# Maturing an Antibody Fv Against a Ribonucleotide Reductase Fragment

The target is a stretch, possibly a single domain, of the ribonucleoside-diphosphate reductase alpha chain from Bradyrhizobium. This enzyme family makes the building blocks of DNA. Everything here, structures and outcomes alike, is computed rather than measured in a laboratory.

Target sequence: MTRQRLPNKRLSIAFSFECEGFRYRATASRFADGRLAEIFLDTDKLDTPLQQNAETAAVLVSLLLQHGVDVGTIRHSIRGPIAIAIDLAEAP

The binder is an antibody Fv, a VH paired with a VL. Residues are numbered sequentially along each chain, not by an antibody scheme.

Starting VH and VL: VH: DVQLQESGPSLVKPSQTLSLTCSVTGDSSRVSTLSWIRKFPGNRLEYMGFVHGNEYAYYNPSLKSRISITRDTSKNQYYLDLNSVTTEDTATYYCANLVRGYWGQGTLVTVSA VL: DIVLTQSPATLSVTPGNSVSLSCRASQSVGSFLHWYQQKSHESPRLLIKYASTLESGIPSRFSGSGSGTDFTLSINSVETEDFGMYFCQQTNDDTVTFGGGTKLEIK

Predicted structure:
């Protein structure tokens, strides 16, 4: 099992959205070849199950991306705020 | 089902800006990231950088002070600008989507006085 | 930058025979090594991604193996349309780099 190396100096973009009445903040970065590499996902509701779920989903998606899993495959398999974050990060 | 095509001048004078266009046709929804790669005489390939349609850009550190990669969403076109060129910038320039493995045919640019 | 060294530089083969092309990385790229074919006057064509995954539409006579620093592209029973240049590419570093290529030519 191999994990793709993120560039030492990389840009990230930050964005916000609402999903089911809650505000989320996301940060996304990419590998040097342009593939989505990492998403962070947070809420206004620190120390809640909502925040824990957002963090866990983002970590799991990021690990999949860093192990070479196609973002389209991931997107097809998931729902909720993390899916919205992926859509916004991948919008042309 | 996706086609990439480079266009622009084939001859540029030293110290000027090299400007190229990549046109995306076919199912352009599959091309959200556009990269530029160049092939020097002698077949050495150099990755130049990419842009994602949200104006997220990455540039090879070796070119960072001279390069700009941009997009015009209304025309489904991407642009390469390389400033202050020298004869060492003579190469065949390709646009590509490296995530999907799509490449253009390439365009030869000669930098000569 | 990670240097990719391809060998041999030129490989002569009679159609019907099998060949292996080598790509060696100066430091580990994990499995993030990809193979391209480029014929004269054509665009590069992705063959193998992530060391061993055959790209859709590529004939099954192509296969890839390896991880870390040593990678191999194999062509079983070379056909006349297979002649041309082959490049490896790594995507596991601060930038993308390419090998110098192997020219596959008819013997």
């Amino acid at each position: 099992m191999t994990r793709q190396r993120l560039p030492n100096k990389r840009l990230s973009i930050a964005f916000s959205f609402e999903c089911e009445g809650f505000r989320y903040r996301a940060t996304a970065s990419r590998f040097a070849d342009g593939r989505l590499a990492e998403i962070f996902l947070d809420t206004d509701k620190l120390d809640t199950p909502l925040q824990q779920n957002a963090e866990t989903a983002a970590v799991l998606v990021s690990l999949l991306l860093q192990h070479g899993v196609d973002v389209g495959t991931i997107r097809h398999s998931i729902r909720g705020p993390i899916a919205i974050a992926i859509d916004l990060a991948e919008a042309p | 089902d996706v086609q990439l095509q480079e266009s622009g001048p084939s001859l540029v004078k030293p110290s000027q800006t090299l400007s190229l266009t990549c046109s995306v046709t076919g199912d352009s929804s599959r091309v959200s990231t556009l990269s530029w790669i160049r092939k020097f005489p002698g077949n050495r390939l150099e990755y130049m950088g990419f842009v994602h349609g949200n104006e997220y850009a990455y540039y090879n550190p070796s070119l960072k002070s001279r390069i700009s990669i941009t997009r015009d969403t209304s025309k489904n076109q991407y642009y390469l600008d390389l400033n202050s060129v020298t004869t060492e910038d003579t190469a065949t320039y390709y646009c590509a989507n490296l995530v999907r493995g799509y490449w253009g045919q390439g365009t030869l640019v000669t930098v000569s006085a | 930058d990670i240097v990719l060294t391809q060998s041999p530089a030129t490989l002569s083969v009679t159609p019907g025979n099998s060949v292996s092309l080598s790509c060696r990385a100066s430091q580990s790229v994990g499995s993030f090594l990809h193979w391209y074919q480029q014929k004269s006057h054509e665009s590069p064509r992705l063959l193998i991604k992530y060391a061993s995954t055959l790209e859709s539409g590529i004939p099954s006579r192509f296969s890839g193996s390896g991880s870390g620093t040593d990678f191999t592209l194999s062509i079983n029973s070379v056909e006349t349309e297979d002649f041309g240049m082959y490049f490896c590419q790594q995507t596991n570093d601060d930038t993308v780099t390419f090998g110098g290529g192997t020219k596959l030519e008819i013997k």

In the starting model, VH covers target Arg30 and the loop Ala32-Asp33-Gly34-Arg35, and also reaches Leu11, Ile13 and Pro92. VL grips the target's N-terminal tail, from Thr2 to Asn8. The site is rich in arginine, with small and greasy patches between the charges.

Each design below changes the running best, and its mutations are carried forward only if predicted binding is stronger.

## VH F50Y/V99S with VL T91N

VH Phe50 lies across target Arg30, Ala32, Asp33 and Gly34, while VH Val99 packs against Arg35. VL Thr91 touches Asp33 and makes a backbone hydrogen bond to Gln4. All three change together. Predicted binding is much weaker. The new residues keep these contacts, and VL Asn91 even adds a hydrogen bond to Asp33, but VH Tyr56 loses its hydrogen bonds to the backbone of Leu11 and Arg30. That loss may contribute; no single mutation can be blamed.

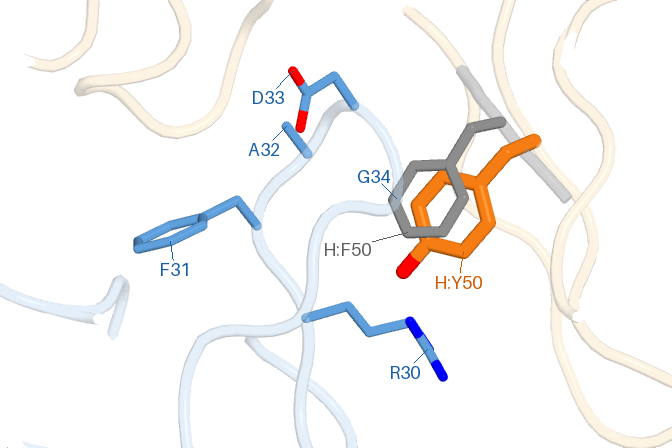
VH F50Y near target Arg30, Phe31, Ala32, Asp33 and Gly34, with the old side chain gray, the new one orange and target residues blue. Here and below, any dashes link polar atoms that lie close in one sampled model; a bond that most other predictions lack is treated as absent in the text.

## VH H52Y

VH His52 packs on target Arg30 and hydrogen-bonds to it. Tyrosine is larger and aromatic. Predicted binding is weaker, even though Tyr52 reaches Ile13, Arg30, Ala89, Glu90 and Ala91 and hydrogen-bonds to the backbone of Leu88, Ala89 and Ala91. The likely cost is elsewhere: VL Phe32 lets go of Thr2 and Arg3.

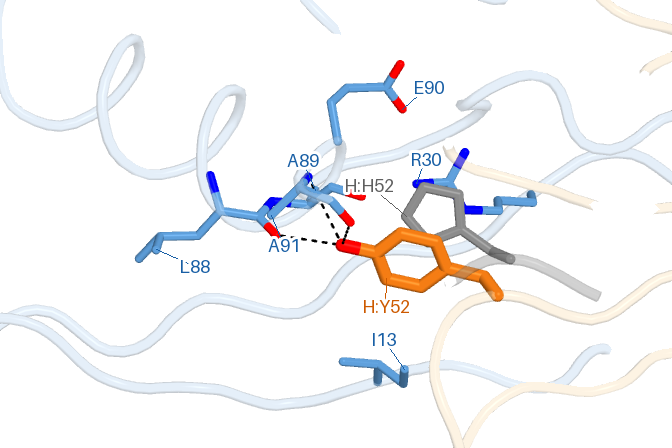
VH H52Y beside target Ile13, Arg30, Leu88, Ala89, Glu90 and Ala91.

## VL D94W

VL Asp94 packs on target Pro7 and hydrogen-bonds to the backbone of Asn8. Tryptophan replaces this small acid with a bulky ring. The result is weaker predicted binding, with the binder modelled in a different pose. There Trp94 sits on Ile13, Phe15 and Leu88, as if the large greasy side chain seeks a greasy patch of its own.

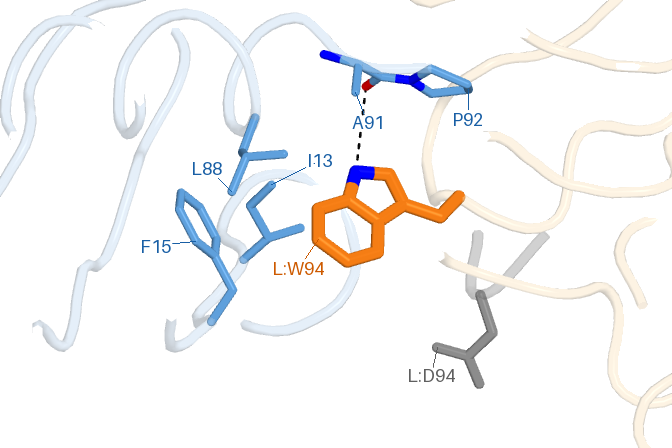
VL D94W with target Ile13, Phe15, Leu88, Ala91 and Pro92, the old binder laid onto the new pose.

## VL N92Y/D93W/T95Y

VL Asn92 packs on target Arg5 and hydrogen-bonds to its backbone, VL Asp93 forms a salt bridge with Arg5, and VL Thr95 only grazes Ala32. Three aromatics take their places. Predicted binding is much weaker, and the model finds no reliable placement. One plausible reason is bulk: three large rings crowd a loop that held small side chains.

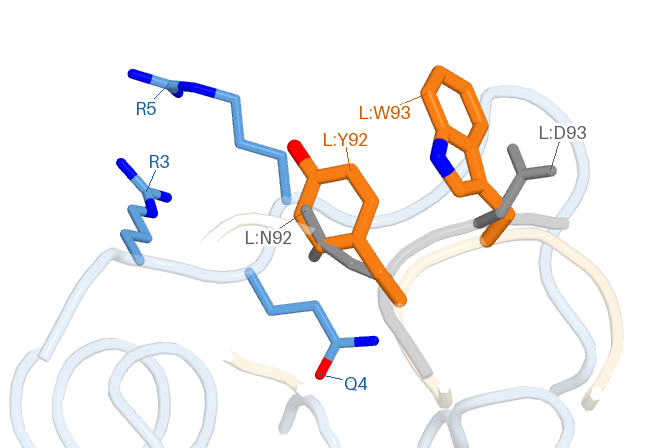
VL N92Y/D93W near target Arg3, Gln4 and Arg5.

## VH S32I/F50Q with VL Y50D

VH Ser32 lightly touches target Glu90 and Pro92, VH Phe50 covers Arg30 and the Ala32-Gly34 loop, and VL Tyr50 packs on Gly68. This design turns two aromatics polar or charged and makes Ser32 greasy. It comes out with much weaker predicted binding and no trustworthy pose. Losing aromatic surface probably hurts, though the three changes cannot be separated.

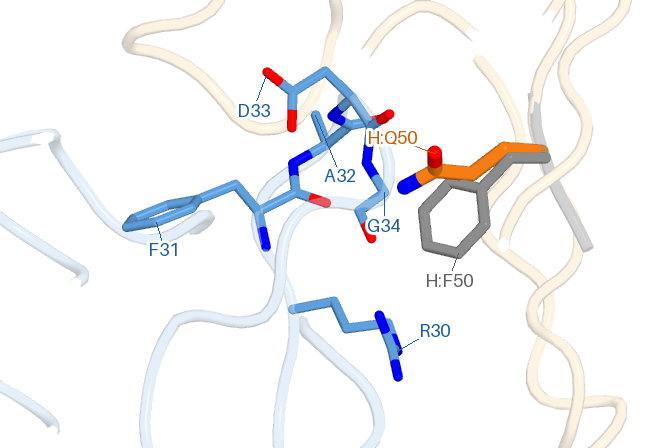
VH F50Q laid onto the earlier design's pose, with target Arg30, Phe31, Ala32, Asp33 and Gly34.

## VH G53L/V99Y with VL D94Y

VH Gly53 has no steady contact with the target. VH Val99 packs on target Arg35, and VL Asp94 holds Pro7 and the backbone of Asn8. All three become larger. Much weaker predicted binding follows, and the interface can't be modelled with confidence. Added bulk at three places is a likely culprit, but which one matters is unknown.

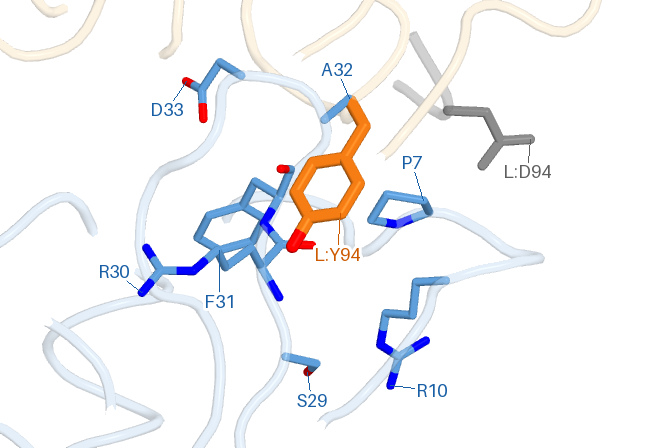
VL D94Y laid onto the earlier design's pose, with target Pro7, Arg10, Ser29, Arg30, Phe31, Ala32 and Asp33.

## VH S32P with VL Y50F/D94H

Here VH Ser32, at the edge near target Glu90 and Pro92, becomes a rigid proline. VL Tyr50, on Gly68, loses its hydroxyl, and VL Asp94, beside Pro7 and Asn8, loses its negative charge. Predicted binding is again much weaker, without a dependable pose to inspect. Removing an acid near an arginine-rich tail may be part of the problem.

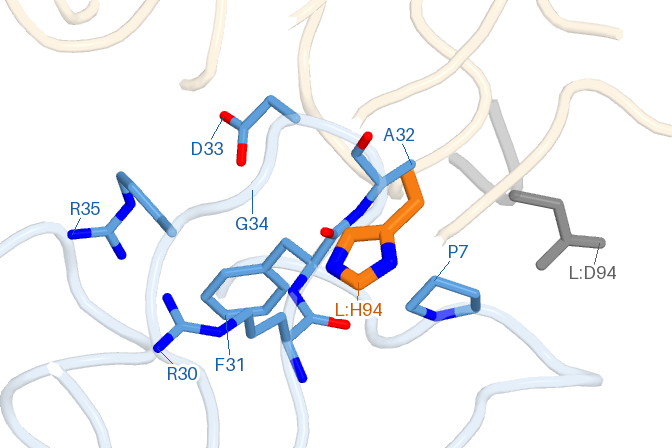
VL D94H laid onto the earlier design's pose, with target Pro7, Arg30, Phe31, Ala32, Asp33, Gly34 and Arg35.

## VL G30L

VL Gly30 just brushes target Thr2. Leucine gives it a greasy side chain. That single mutation leaves predicted binding much weaker. Leu30 does pack on Thr2, but neighboring VL Phe32 loses its packing on Thr2 and Arg3. The new side chain seems to displace a better-placed aromatic.

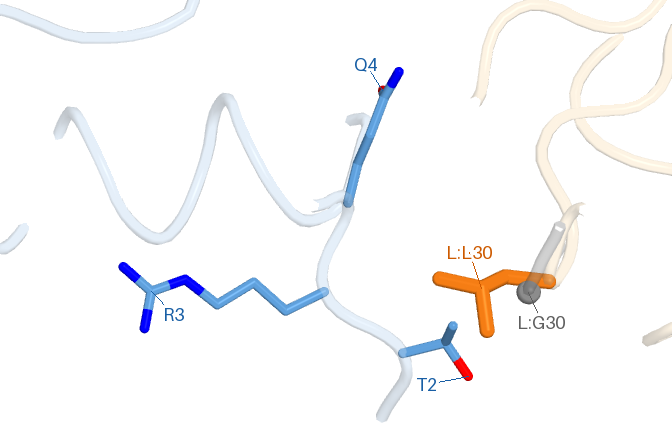
VL G30L beside target Thr2, Arg3 and Gln4.

## VH S32G with VL G30S/N92S

VH Ser32 and VL Gly30 make only light contacts, with target Glu90 and Pro92 and with Thr2 respectively. VL Asn92 does more, packing on Arg5 and hydrogen-bonding to its backbone. Predicted binding is weaker. VL Ser30 gains a hydrogen bond to Thr2, but Ser92 merely skims Gln4 and Arg5, VL Tyr50 leaves Gly68, and VL Asp94 loses its bond to Asn8. Serine's shorter reach at position 92 may explain part of this.

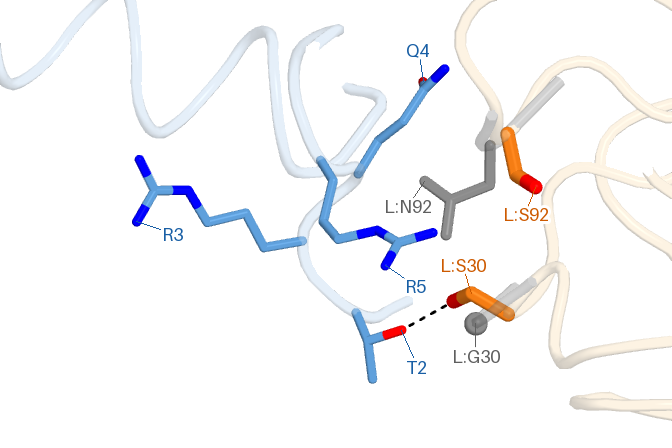
VL G30S/N92S with target Thr2, Arg3, Gln4 and Arg5.

## VL D93G

VL Asp93 makes a salt bridge with target Arg5. Glycine removes the side chain and the charge. Predicted binding is stronger, so D93G joins the running best. Gly93 only grazes Arg5 and Ala32, and the contacts don't explain the gain. Perhaps the loop benefits from glycine's small size and flexibility; either way, a visible salt bridge need not be worth its place.

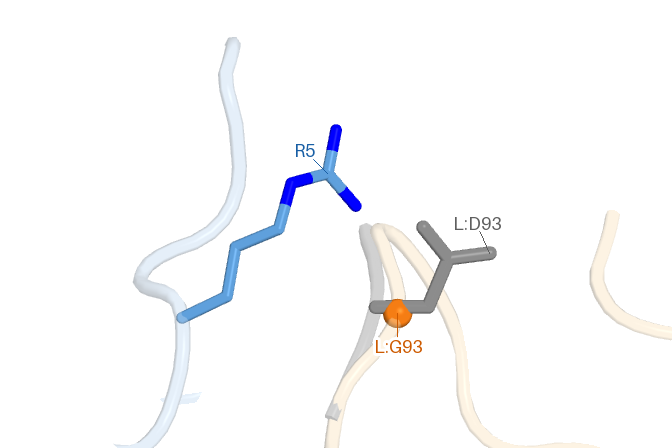
VL D93G beside target Arg5.

## VH F50A

With VL Gly93 now in place, VH Phe50 still covers target Arg30, Ala32, Asp33 and Gly34. Alanine trims it to a stub. Predicted binding is much weaker, and no clear pose emerges. Since this is the only change, it points to the lost aromatic bulk.

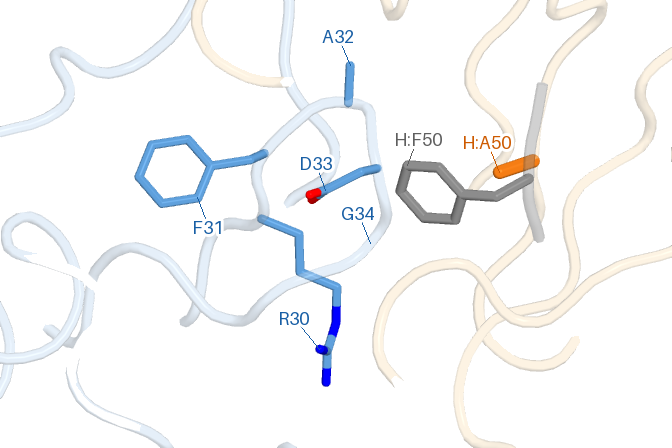
VH F50A with target Arg30, Phe31, Ala32, Asp33 and Gly34.

## VH H52Y, revisited

In the running best, VH His52 packs on and hydrogen-bonds to target Arg30, and also bonds to the backbone of Ala89. The tyrosine swap is made again, now beside VL Gly93. Predicted binding is about the same, so His52 stays. Tyr52 trades the Arg30 hydrogen bond for packing on Ile13 and Ala91 and bonds to the backbone of Leu88, Ala89 and Ala91, which looks like an even exchange.

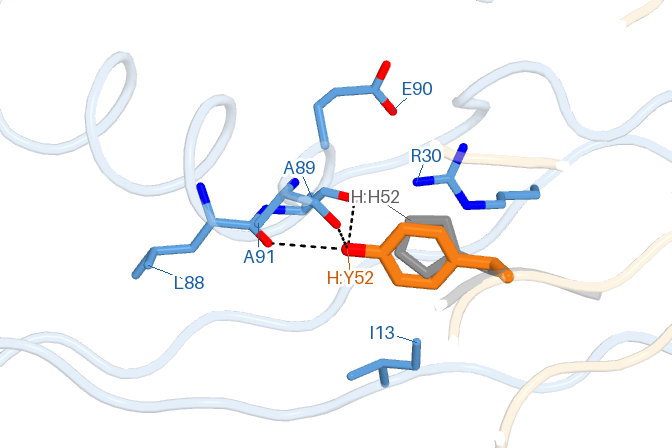
VH H52Y with target Ile13, Arg30, Leu88, Ala89, Glu90 and Ala91.

## VH S32A/H52F/Y56G

VH Ser32 grazes target Glu90, Ala91 and Pro92, and His52 holds Arg30 and Ala89. Tyr56 spans Leu11 to Ile13 and Ser29 to Arg30, with hydrogen bonds to the backbone of Leu11 and Arg30. Predicted binding is weaker. Phe52 packs on Leu11, Ile13, Arg30 and Ala89 but cannot hydrogen-bond through its side chain, and Gly56 scarcely meets Leu11. Lost polar contacts are a reasonable suspect.

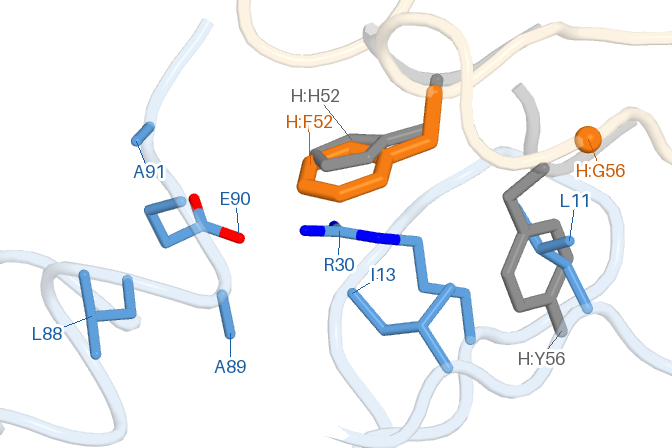
VH H52F/Y56G with target Leu11, Ile13, Arg30, Leu88, Ala89, Glu90 and Ala91.

## VH F50K

VH Phe50 is tested once more, this time as a long, positively charged lysine facing target Arg30 and the Ala32-Gly34 loop. Predicted binding is much weaker and the pose is unreliable. Repulsion from Arg30 is a likely contributor, along with the missing ring.

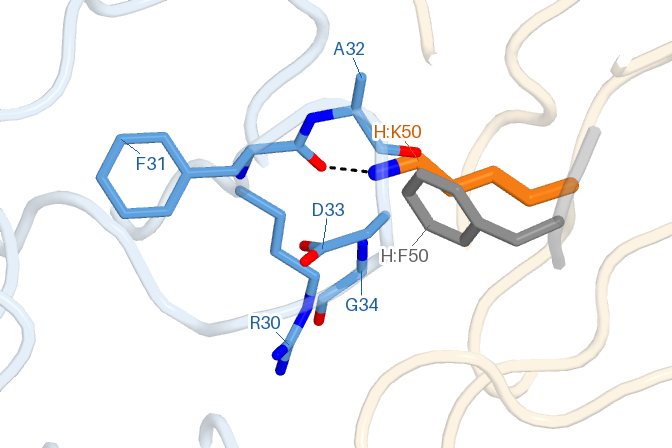
VH F50K with target Arg30, Phe31, Ala32, Asp33 and Gly34.

## VL G93S

VL Gly93 sits lightly against target Arg5 and Ala32. Serine adds a small polar side chain. Predicted binding is weaker, although VH Val99 now packs on Gly34 and VL Thr91 hydrogen-bonds to Arg35. Ser93 itself only grazes Ala32. The contacts don't account for the drop, but even a small side chain appears unwelcome here.

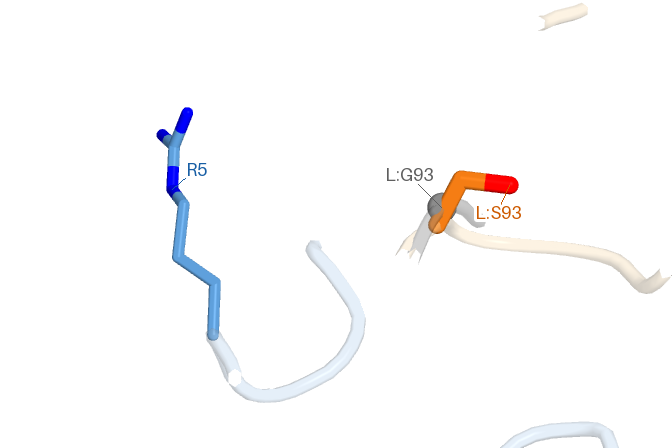
VL G93S beside target Arg5.

## VH F50A/H52V with VL S31N

This design shortens VH Phe50, which covers target Arg30 and the Ala32-Gly34 loop, and replaces His52, which bonds to Arg30 and Ala89. VL Ser31, brushing Met1 and Thr2, becomes asparagine. Predicted binding is much weaker, with no pose firm enough to interpret. F50A alone had a similar effect, so the other two mutations can't be judged.

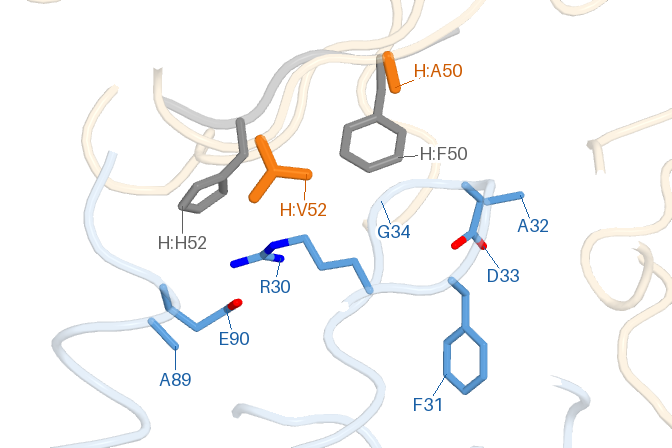
VH F50A/H52V laid onto the earlier design's pose, with target Arg30, Phe31, Ala32, Asp33, Gly34, Ala89 and Glu90.

## VH F50I

Isoleucine keeps VH position 50 greasy but gives up the ring that packs on target Arg30, Ala32, Asp33 and Gly34. Predicted binding is weaker. Ile50 only skims Ala32, Asp33 and Gly34, Tyr47 loses Ala32, and His52 leaves Arg30 for Leu11 and Ile13. Greasiness without the aromatic surface seems not to be enough.

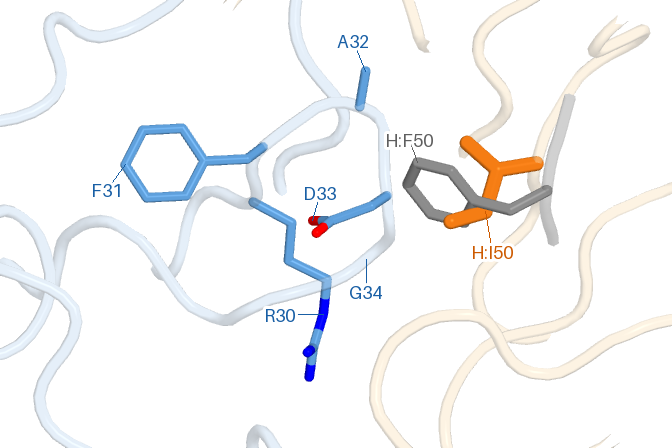
VH F50I with target Arg30, Phe31, Ala32, Asp33 and Gly34.

## VH H52Y/N54E/Y56D

VH His52 holds target Arg30 and Ala89, Asn54 has no steady contact, and Tyr56 spreads over Leu11, Ile13 and Arg30. The design brings in one aromatic and two acids. Predicted binding is stronger, and all three mutations are carried forward. Tyr52 packs on Ile13, Arg30 and Ala89 and bonds to the backbone of Leu88 and Ala89. Asp56 keeps only Leu11 and Ile13, and Glu54 touches nothing steadily. H52Y alone made no difference on this background, so the gain needs N54E, Y56D or the combination. Negative charge may suit this arginine-rich surface, though neither acid shows a salt bridge.

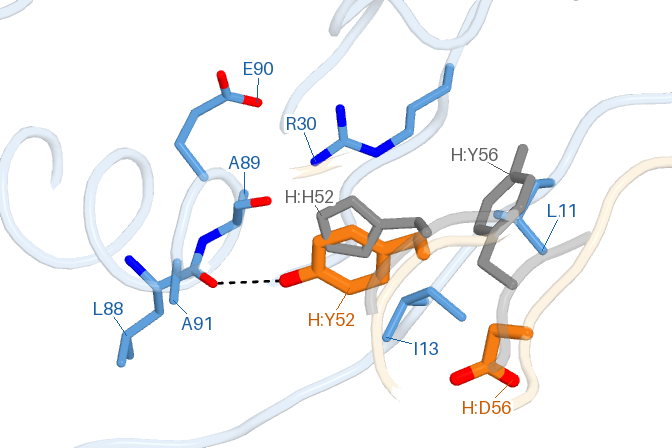
VH H52Y/Y56D with target Leu11, Ile13, Arg30, Leu88, Ala89, Glu90 and Ala91.

## The best design

The best design carries VL D93G and VH H52Y/N54E/Y56D. Its predicted binding is much stronger than the start's, and its modelled interface is confident.

Final VH and VL: VH: DVQLQESGPSLVKPSQTLSLTCSVTGDSSRVSTLSWIRKFPGNRLEYMGFVYGEEDAYYNPSLKSRISITRDTSKNQYYLDLNSVTTEDTATYYCANLVRGYWGQGTLVTVSA VL: DIVLTQSPATLSVTPGNSVSLSCRASQSVGSFLHWYQQKSHESPRLLIKYASTLESGIPSRFSGSGSGTDFTLSINSVETEDFGMYFCQQTNGDTVTFGGGTKLEIK

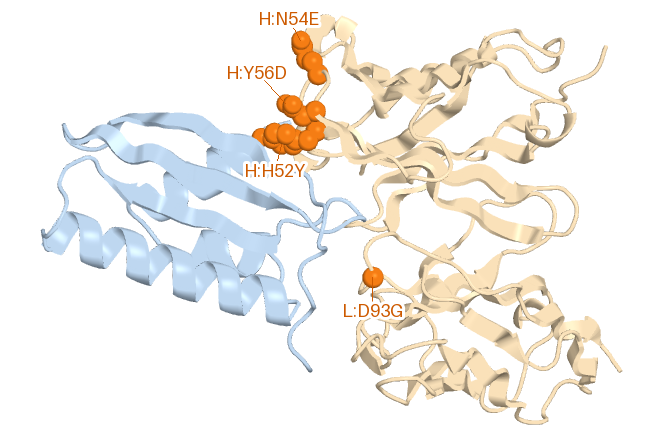
The whole final complex, target pale blue and binder pale orange, with the side chains that differ from the start as orange spheres.

## What this target wants from a binder

The predictions favor a flat aromatic at VH position 50, over target Arg30 and the Ala32-Gly34 loop. Alanine, lysine and isoleucine each fail there alone; tyrosine and glutamine fail only in company, so they are less certain. At VH position 52, tyrosine serves as well as histidine once VL Gly93 is present, reaching Ile13 and the Leu88-Ala89 backbone. Acids at VH 54 and 56 look promising as a set with Tyr52, but their separate worth is untested.

On VL, position 93 favors glycine over both aspartate and serine. Asp94 is best kept: in the final model it forms a salt bridge with target Arg5 and bonds to the backbone of Asn8, and every replacement tried does worse, though only tryptophan was tested alone. Asn92, which bonds to the Arg5 backbone, also looks worth keeping, on evidence from combined changes. Gly30 should not become leucine, which disturbs Phe32's hold on the N-terminal tail.

Above all, avoid bulk in the tight VL loops and positive charge facing Arg30, and don't judge a mutation by its new contacts alone: several designs gain some and still lose predicted strength.